# Shaping a nanobody against a DUF4926 protein

The target is a DUF4926 domain-containing protein from Cytophagaceae.

Target sequence: MKIPLYKQVALLKDYPEEGLRAGDVVTTVEFLESPTPGVPNGYYVEAFDALGKTIAVFIVYETDIEALTHKDVLTRRTLETA

Starting nanobody, numbered sequentially rather than by an antibody scheme: EVQLLESGGGEVQPGGSLRLSCAASGFTLSTYSMSWYRQAPGKQREWVSHIRRNGRTFYAESVKGRFTISRDNAKNTLYLQMSSLRAEDTAVYYCARYDEITFDPDAVWGQGTLVTVKP

Structure prediction before any mutation:
Amino acid sequence: MKIPLYKQVALLKDYPEEGLRAGDVVTTVEFLESPTPGVPNGYYVEAFDALGKTIAVFIVYETDIEALTHKDVLTRRTLETA
Amino acid sequence: EVQLLESGGGEVQPGGSLRLSCAASGFTLSTYSMSWYRQAPGKQREWVSHIRRNGRTFYAESVKGRFTISRDNAKNTLYLQMSSLRAEDTAVYYCARYDEITFDPDAVWGQGTLVTVKP
């Protein structure tokens, strides 16, 4: 398990069905160990809006997320509705 | 062949209830995780609810406390029980199948069922 649970991470790719893009921040909520050699492990992640309301819960590959560091700053992105 | 078929949509008054069904064929529903999504006219599709293989459930905040996702493994059918319906719940509702083993991000989608909450 590369990243601890209940940690904020950046998405490295887009998830259009969840309304999310690369660079958006989500929280790890469960680790899924891959049963298949060569396939990365997975995480269930929870995405929140800026007011703390759940937007989505979905699976990502461990290789498609990245831990935040002290070199990162957050910016505002407004969700699209169409 | 793998298929998902939604039903149970219709017109309802505000505050009313509906139960949507998603009949699965060509696979065993309980071996996958399942979601409901919805799409209102002119809007982006949005996630509504998710049920894991182990039965754990999750909800978008906008439906929490009003909607309940469930499944009947004997009938190979996913459900969404909707209550306290509001005008903003008007949408085409889709079920989607995801694989917790391969983590494949590409879902299998149904064709949708329309829910209209009258103003």
């Amino acid at each position: 398990m590369k990243i601890p649970l209940y940690k904020q991470v950046a998405l490295l790719k887009d998830y259009p069905e969840e309304g999310l893009r690369a660079g958006d921040v989500v929280t790890t909520v469960e680790f899924l160990e891959s049963p298949t050699p060569g396939v990365p492990n997975g995480y269930y992640v929870e995405a929140f809006d800026a007011l703390g309301k759940t937007i989505a819960v979905f699976i990502v590959y461990e290789t498609d997320i990245e831990a935040l560091t002290h070199k990162d700053v957050l910016t505002r992105r407004t969700l699209e509705t169409a | 062949e793998v298929q998902l078929l939604e039903s149970g949509g219709g017109e309802v008054q505000p505050g009313g209830s509906l139960r949507l069904s998603c009949a699965a064929s060509g696979f065993t529903l309980s071996t996958y995780s399942m979601s409901w999504y919805r799409q209102a006219p002119g809007k982006q599709r949005e996630w509504v609810s998710h049920i894991r293989r182990n039965g754990r459930t999750f909800y978008a905040e906008s439906v929490k406390g009003r909607f309940t996702i469930s499944r009947d493994n004997a009938k190979n059918t996913l459900y969404l029980q909707m209550s306290s319906l509001r005008a903003e719940d008007t949408a085409v509702y889709y079920c989607a199948r995801y694989d917790e083993i391969t983590f494949d991000p590409d879902a299998v989608w149904g064709q949708g069922t329309l829910v209209t909450v009258k103003p």

Every structure and binding outcome here comes from computation, not from experiment.

## CDR2 and the target's strands

Variant 1. The starting design is the first template, and its R52 forms a salt bridge with target E30 and rests against target Y44. Good or bad for predicted binding: R52→I?

Result: Very bad. The binder can no longer be placed reliably on the target. Isoleucine lacks arginine's charge and reach, so losing the salt bridge is a likely cause.

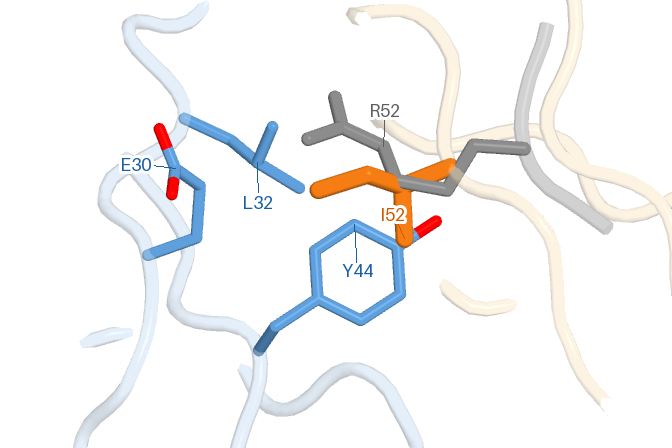
R52→I beside target E30, L32 and Y44, with the old side chain gray, the new one orange and target residues blue. Here and below, any dashes link polar atoms that lie close in one sampled model; the text follows the consensus of the predictions, so the two can differ.

Variant 2. Binder R56 also forms a salt bridge with target E30. Is R56→Y predicted to weaken or strengthen binding?

Result: It weakens sharply, and no dependable complex emerges. A neutral ring probably cannot stand in for a positive charge beside this glutamate, even with binder R52 still present.

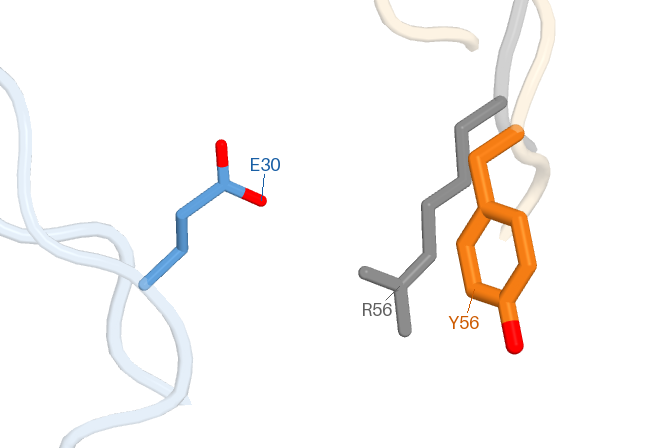
R56→Y beside target E30.

Variant 3. Binder Y59 only grazes target T54. Does the Y59→S variant show enhanced predicted affinity over the template?

Result: No, comparable, and the template stays. Serine grazes the same residue, which suggests that the ring adds little to the interface.

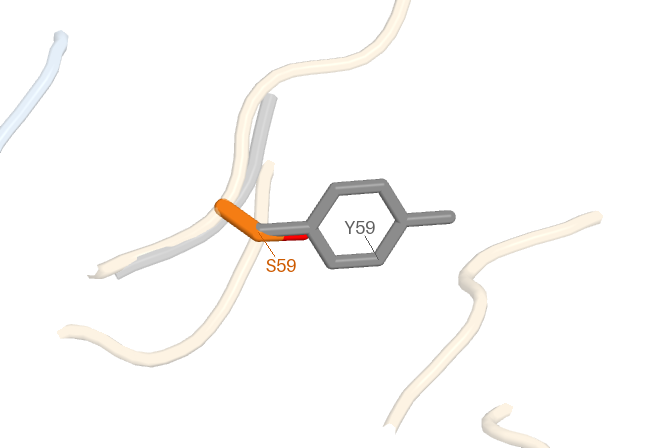
Y59→S, with no target residue near enough to draw.

Variant 4. Binder H50 lies against target Y44 and hydrogen-bonds to it. Would you expect H50→D to weaken or strengthen the binder's modelled grip?

Result: It weakens it greatly, leaving the binding arrangement uncertain. Aspartate is shorter, negatively charged and has no ring, so it probably cannot reproduce histidine's fit against the tyrosine.

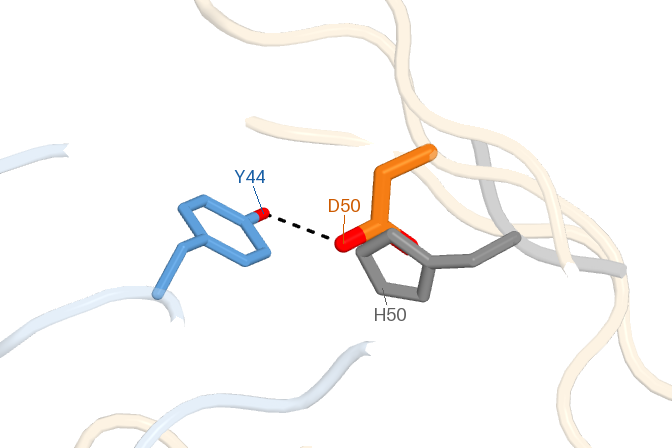
H50→D beside target Y44.

## The CDR loops around target Y44 and Y61

Variant 5. Binder S33 brushes target Y44, while binder E100 presses on that tyrosine and hydrogen-bonds to it. Could S33→T/E100→K give a tighter predicted hold?

Result: No, a far looser hold, with no trustworthy placement. Reversing the charge at position 100 is the likelier cause, since lysine cannot accept a hydrogen bond as glutamate does, but neither replacement is tested alone.

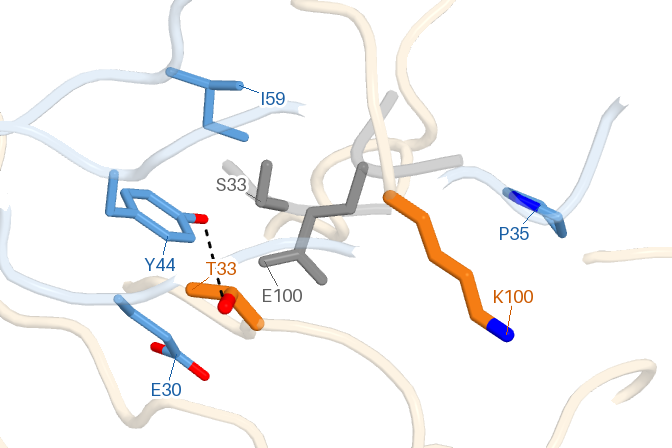
S33→T/E100→K with target E30, P35, Y44 and I59.

Variant 6. Binder F58 sits against target V57, and the backbone of binder T102 hydrogen-bonds to target Y61. Good or bad for predicted binding: F58→V/T102→F?

Result: Very bad. The complex is too uncertain to read contacts from. Valine may leave a gap over target V57, phenylalanine may crowd CDR3, or both.

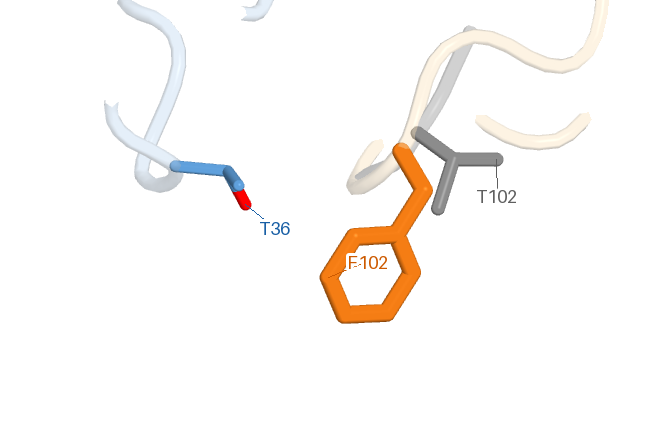
The T102→F replacement beside target T36.

Variant 7. Binder T102, with its backbone bond to target Y61, now changes alone. Does T102→I weaken or strengthen computed binding?

Result: It weakens. Isoleucine only skims target T36 and V39, the bond to target Y61 passes to the backbone of binder F103, and binder R56 loses its salt bridge with target E30. The larger, nonpolar side chain may shift the loop, with effects that reach CDR2.

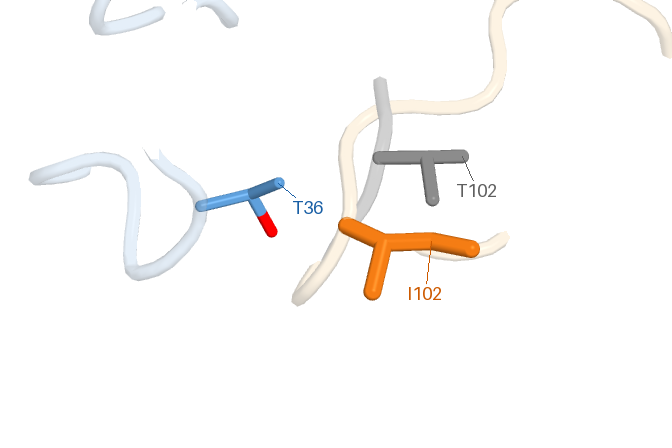
T102→I beside target T36.

Variant 8. Next to binder T102 and its bond to target Y61, binder F103 nestles among target L32, S34, N41, G42, I59 and Y61. Does T102→M/F103→Y show enhanced predicted affinity over the template?

Result: No, diminished. Methionine makes only glancing contacts. Binder Y103 hydrogen-bonds to the backbone of target L32, E33 and S34, and its own backbone takes over the bond to target Y61. The new bonds may not repay the cost of stripping water from a hydroxyl, or losing threonine may be responsible.

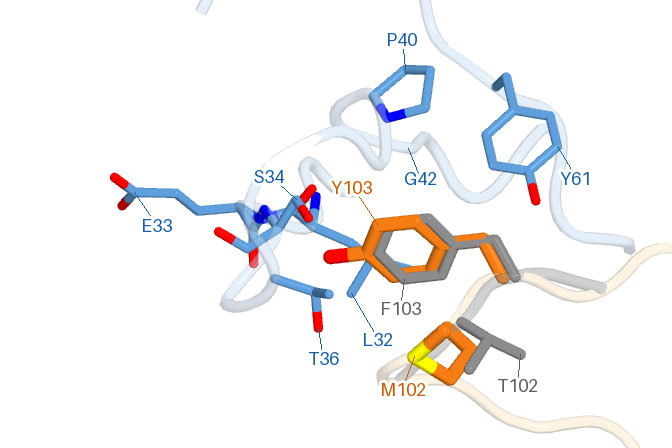
T102→M/F103→Y among target L32, E33, S34, T36 and Y61.

Variant 9. Binder F58 leans on target V57. Would you expect F58→W to weaken or strengthen the modelled grip?

Result: It strengthens it, and this variant becomes the template. Tryptophan keeps target V57 and also reaches target V29, E30 and Y44, while binder R56 settles against target E30. The broader ring probably covers the face of these strands more completely.

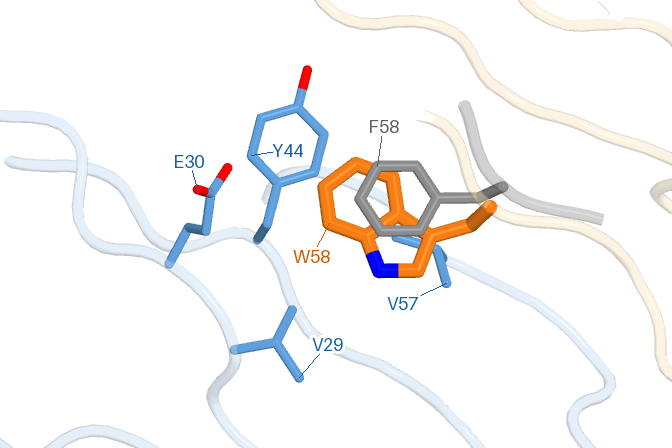
F58→W with target V29, E30, Y44 and V57.

## CDR2 and the pocket beside target L32

Variant 10. Binder R56 lies against target E30 in a salt bridge, and binder F103 occupies the pocket between target L32 and Y61. Could R56→I/F103→L give a tighter predicted hold?

Result: No, a far looser hold. Leucine still meets target L32, S34, N41 and Y61, but isoleucine finds no lasting partner. Contacts shift elsewhere too: the hydrogen bond to target E18 moves from binder Y37 to Y98. The lost salt bridge is the main suspect, given variant 2.

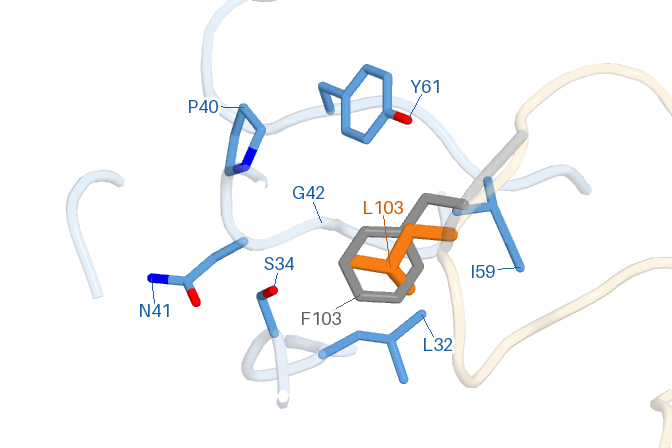
The F103→L replacement among target L32, S34, N41, I59 and Y61.

Variant 11. Binder R53 has no consistent target contact, while binder F103 fills the pocket beside target L32. Good or bad for predicted binding: R53→Y/F103→L?

Result: Good, and both replacements join W58 in the template. Binder Y53 also lacks a steady partner. Leucine touches target L32, S34 and N41, and its backbone hydrogen-bonds to target Y61. Elsewhere, binder K43 gains target A82, while binder I101 loses target P35. The contacts do not clearly explain the gain, and neither replacement can take sole credit. Leucine is evidently acceptable, however, which further implicates R56→I in variant 10.

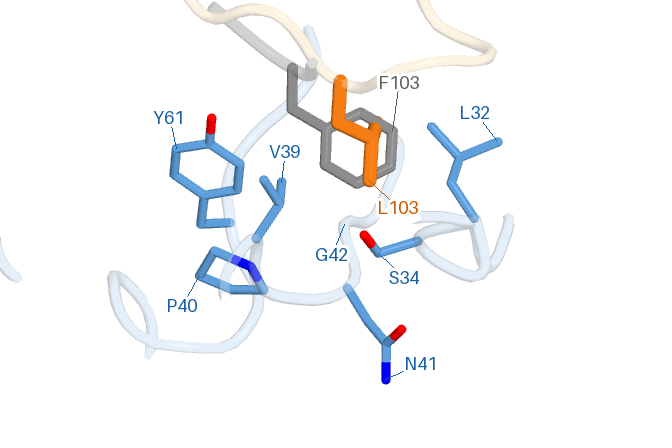
The F103→L replacement among target L32, S34, V39, N41 and Y61.

Variant 12. Binder Y98 lightly touches target E18, and binder L103 sits in the pocket with its backbone bonded to target Y61. Is Y98→N/L103→H predicted to weaken or strengthen binding?

Result: It weakens severely, with no convincing bound structure. Histidine may be too polar for the pocket, or CDR3 may need the ring at 98 to hold its shape.

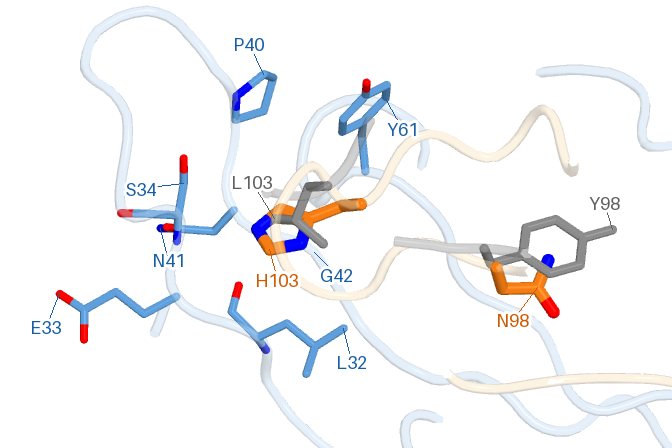
Y98→N/L103→H with target L32, S34, N41, G42 and Y61.

## The contacts on target Y44

Variant 13. Binder H50 supplies both a hydrogen bond and close packing to target Y44. Does H50→Y show enhanced predicted affinity over the template?

Result: No, greatly diminished, and the binder's position becomes unreliable. A ring with a polar group is apparently not enough. Tyrosine is probably too long to reproduce histidine's geometry.

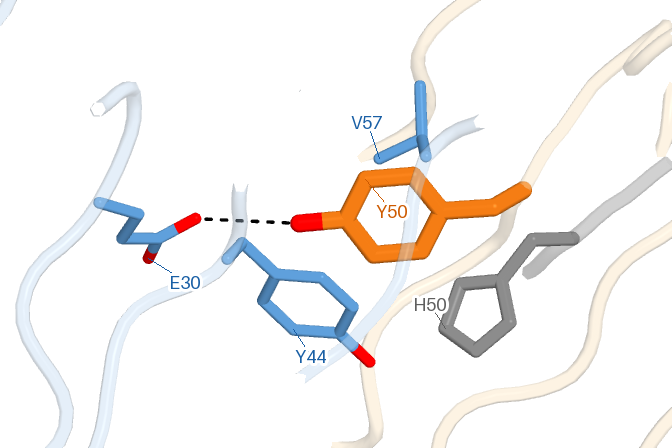
H50→Y with target E30, Y44 and V57.

Variant 14. Binder E100 touches and hydrogen-bonds to target Y44, while binder L103 meets target L32, S34 and N41. Would you expect E100→Q/L103→I to weaken or strengthen the modelled grip?

Result: It weakens it greatly. Isoleucine stays in the pocket, and glutamine lies against target L32 and Y44. However, neither binder Q100 nor H50 now hydrogen-bonds to that tyrosine, and binder R56 loses its salt bridge. Disruption of this polar network is a plausible cause, though either replacement could contribute.

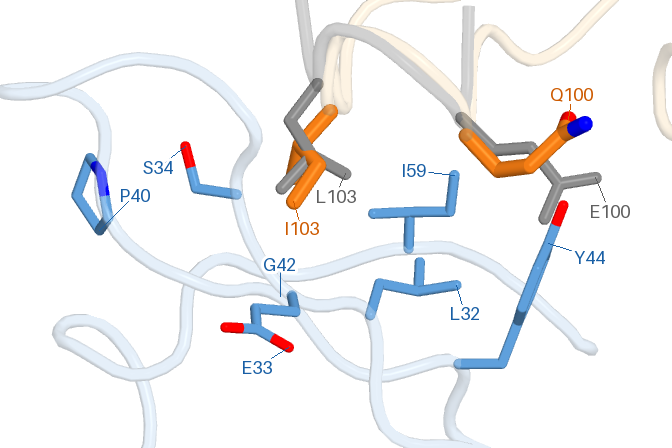
E100→Q/L103→I with target L32, S34, G42 and Y44.

Variant 15. In the template, binder H50 remains against target Y44 with its hydrogen bond intact. Could H50→A give a tighter predicted hold?

Result: No, a much looser hold. Alanine makes no sustained contact with the target. With small, acidic and larger aromatic replacements all faring badly, the site seems to need histidine's particular combination of size and hydrogen bonding.

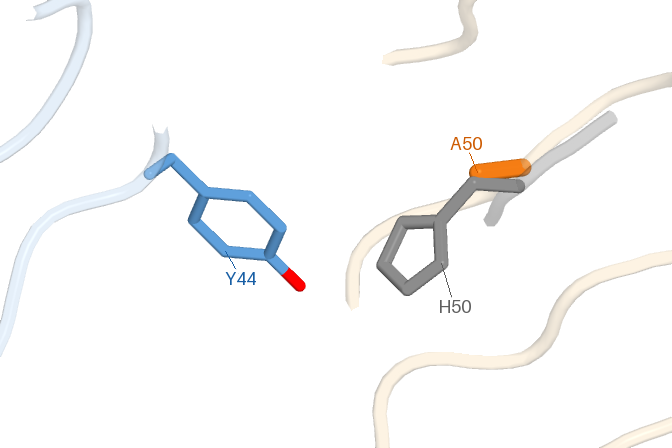
H50→A beside target Y44.

## CDR3 and its surroundings

Variant 16. Binder P105 makes only faint contact with target Y61. Good or bad for predicted binding: P105→L?

Result: Good, and L105 enters the template. It lies along target I59, V60 and Y61, and binder L103 gains contact with target G42. Leucine probably covers a hydrophobic stretch of strand that proline cannot reach, and freeing the backbone from proline's ring may also help.

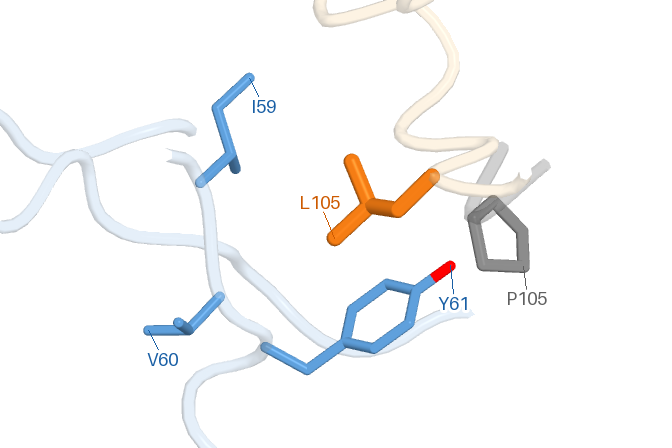
P105→L beside target I59, V60 and Y61.

Variant 17. Binder L103 touches target L32, S34, N41 and G42, with a backbone bond to target Y61. Does L103→Y weaken or strengthen computed binding?

Result: It weakens sharply. Tyrosine reaches target V39 and P40 and hydrogen-bonds to the backbone of target G42, but the bond to target Y61 disappears. Its length and hydroxyl may suit the pocket poorly. As in variant 8, wider contact need not mean better predicted binding.

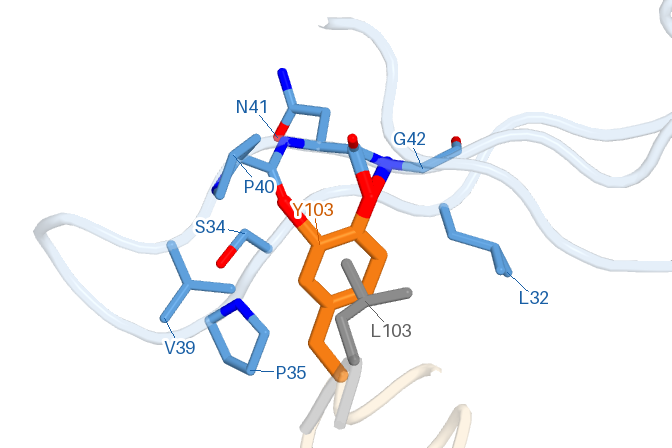
L103→Y among target L32, S34, V39, P40, N41 and G42.

Variant 18. Binder Y98 just reaches target E18. Does Y98→F show enhanced predicted affinity over the template?

Result: No, comparable, so the template keeps Y98. Phenylalanine has no regular target contact, suggesting that the hydroxyl contributes little.

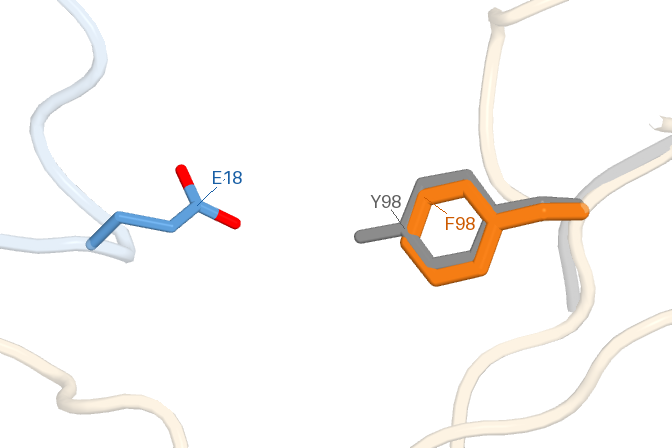
Y98→F near target E18.

Variant 19. Binder H50 hydrogen-bonds to target Y44, and binder L103 occupies the pocket beside target L32. Would you expect H50→W/L103→R to weaken or strengthen the modelled grip?

Result: It weakens it greatly, and no credible complex is obtained. Tryptophan may crowd target Y44, while arginine would bring charge into a pocket that accommodates nonpolar side chains. Either could be enough.

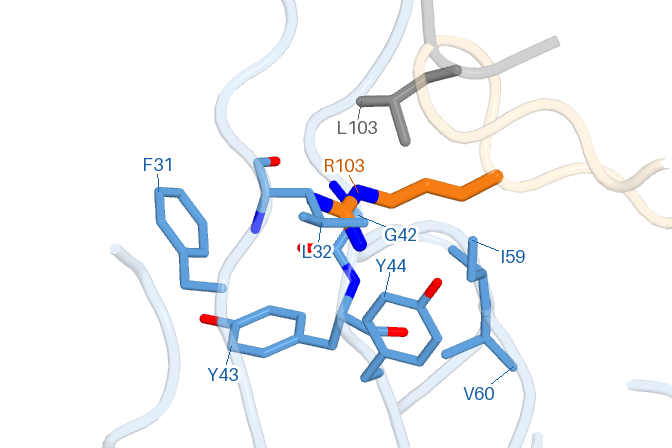
The L103→R replacement, overlaid on the earlier design's pose, with target F31, L32, G42, Y43, Y44, I59 and V60.

## The whole interface

The best design is variant 16, which carries R53→Y/F58→W/F103→L/P105→L. Its interface is modelled with confidence, and its predicted binding is far better than that of the starting design.

Final sequence: EVQLLESGGGEVQPGGSLRLSCAASGFTLSTYSMSWYRQAPGKQREWVSHIRYNGRTWYAESVKGRFTISRDNAKNTLYLQMSSLRAEDTAVYYCARYDEITLDLDAVWGQGTLVTVKP

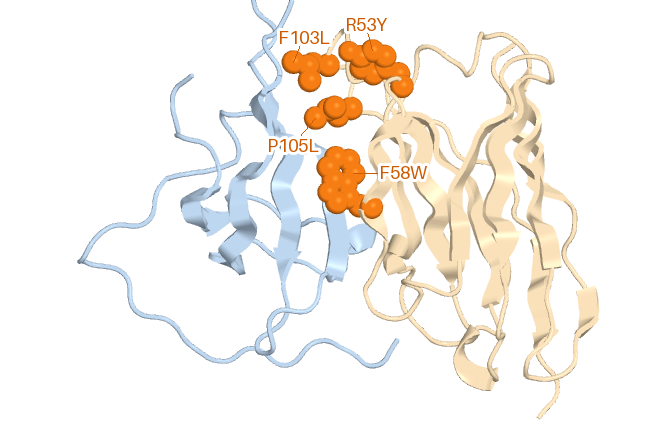
The final complex, with the target pale blue, the binder pale orange and side chains that differ from the start as orange spheres.

The predictions favor a precise polar core. Binder R52 and R56 supply positive charge to target E30, while binder H50 and E100 lie against target Y44 and hydrogen-bond to it, with another bond from binder S33 in the final model. Single replacements support keeping H50, R52 and R56, whereas the case for E100 rests on paired ones.

Around that core, they favor well-fitted nonpolar side chains: a broad tryptophan at binder position 58 over target Y44 and V57, and leucine at 105 along target I59, V60 and Y61. Leucine suits the pocket at binder position 103, although its gain comes together with Y53, and threonine is preferred at 102.

The framework contributes too, though no variant tests it. Binder W47 covers target T54 through V57, binder E61 meets target K53 and T54, and binder Y37 and W109 rest on the target helix carrying E17 and E18.

The predictions argue against removing either arginine facing target E30, replacing binder H50, putting a larger hydrophobic residue at 102, or putting tyrosine at 103. Histidine, arginine and isoleucine at 103 are also suspect, but appear only in pairs. The single changes at lightly engaged binder positions 59 and 98 make little difference. Overall, the predictions favor extending nonpolar coverage of the target's strands while preserving the salt bridges and hydrogen bonds at target E30 and Y44.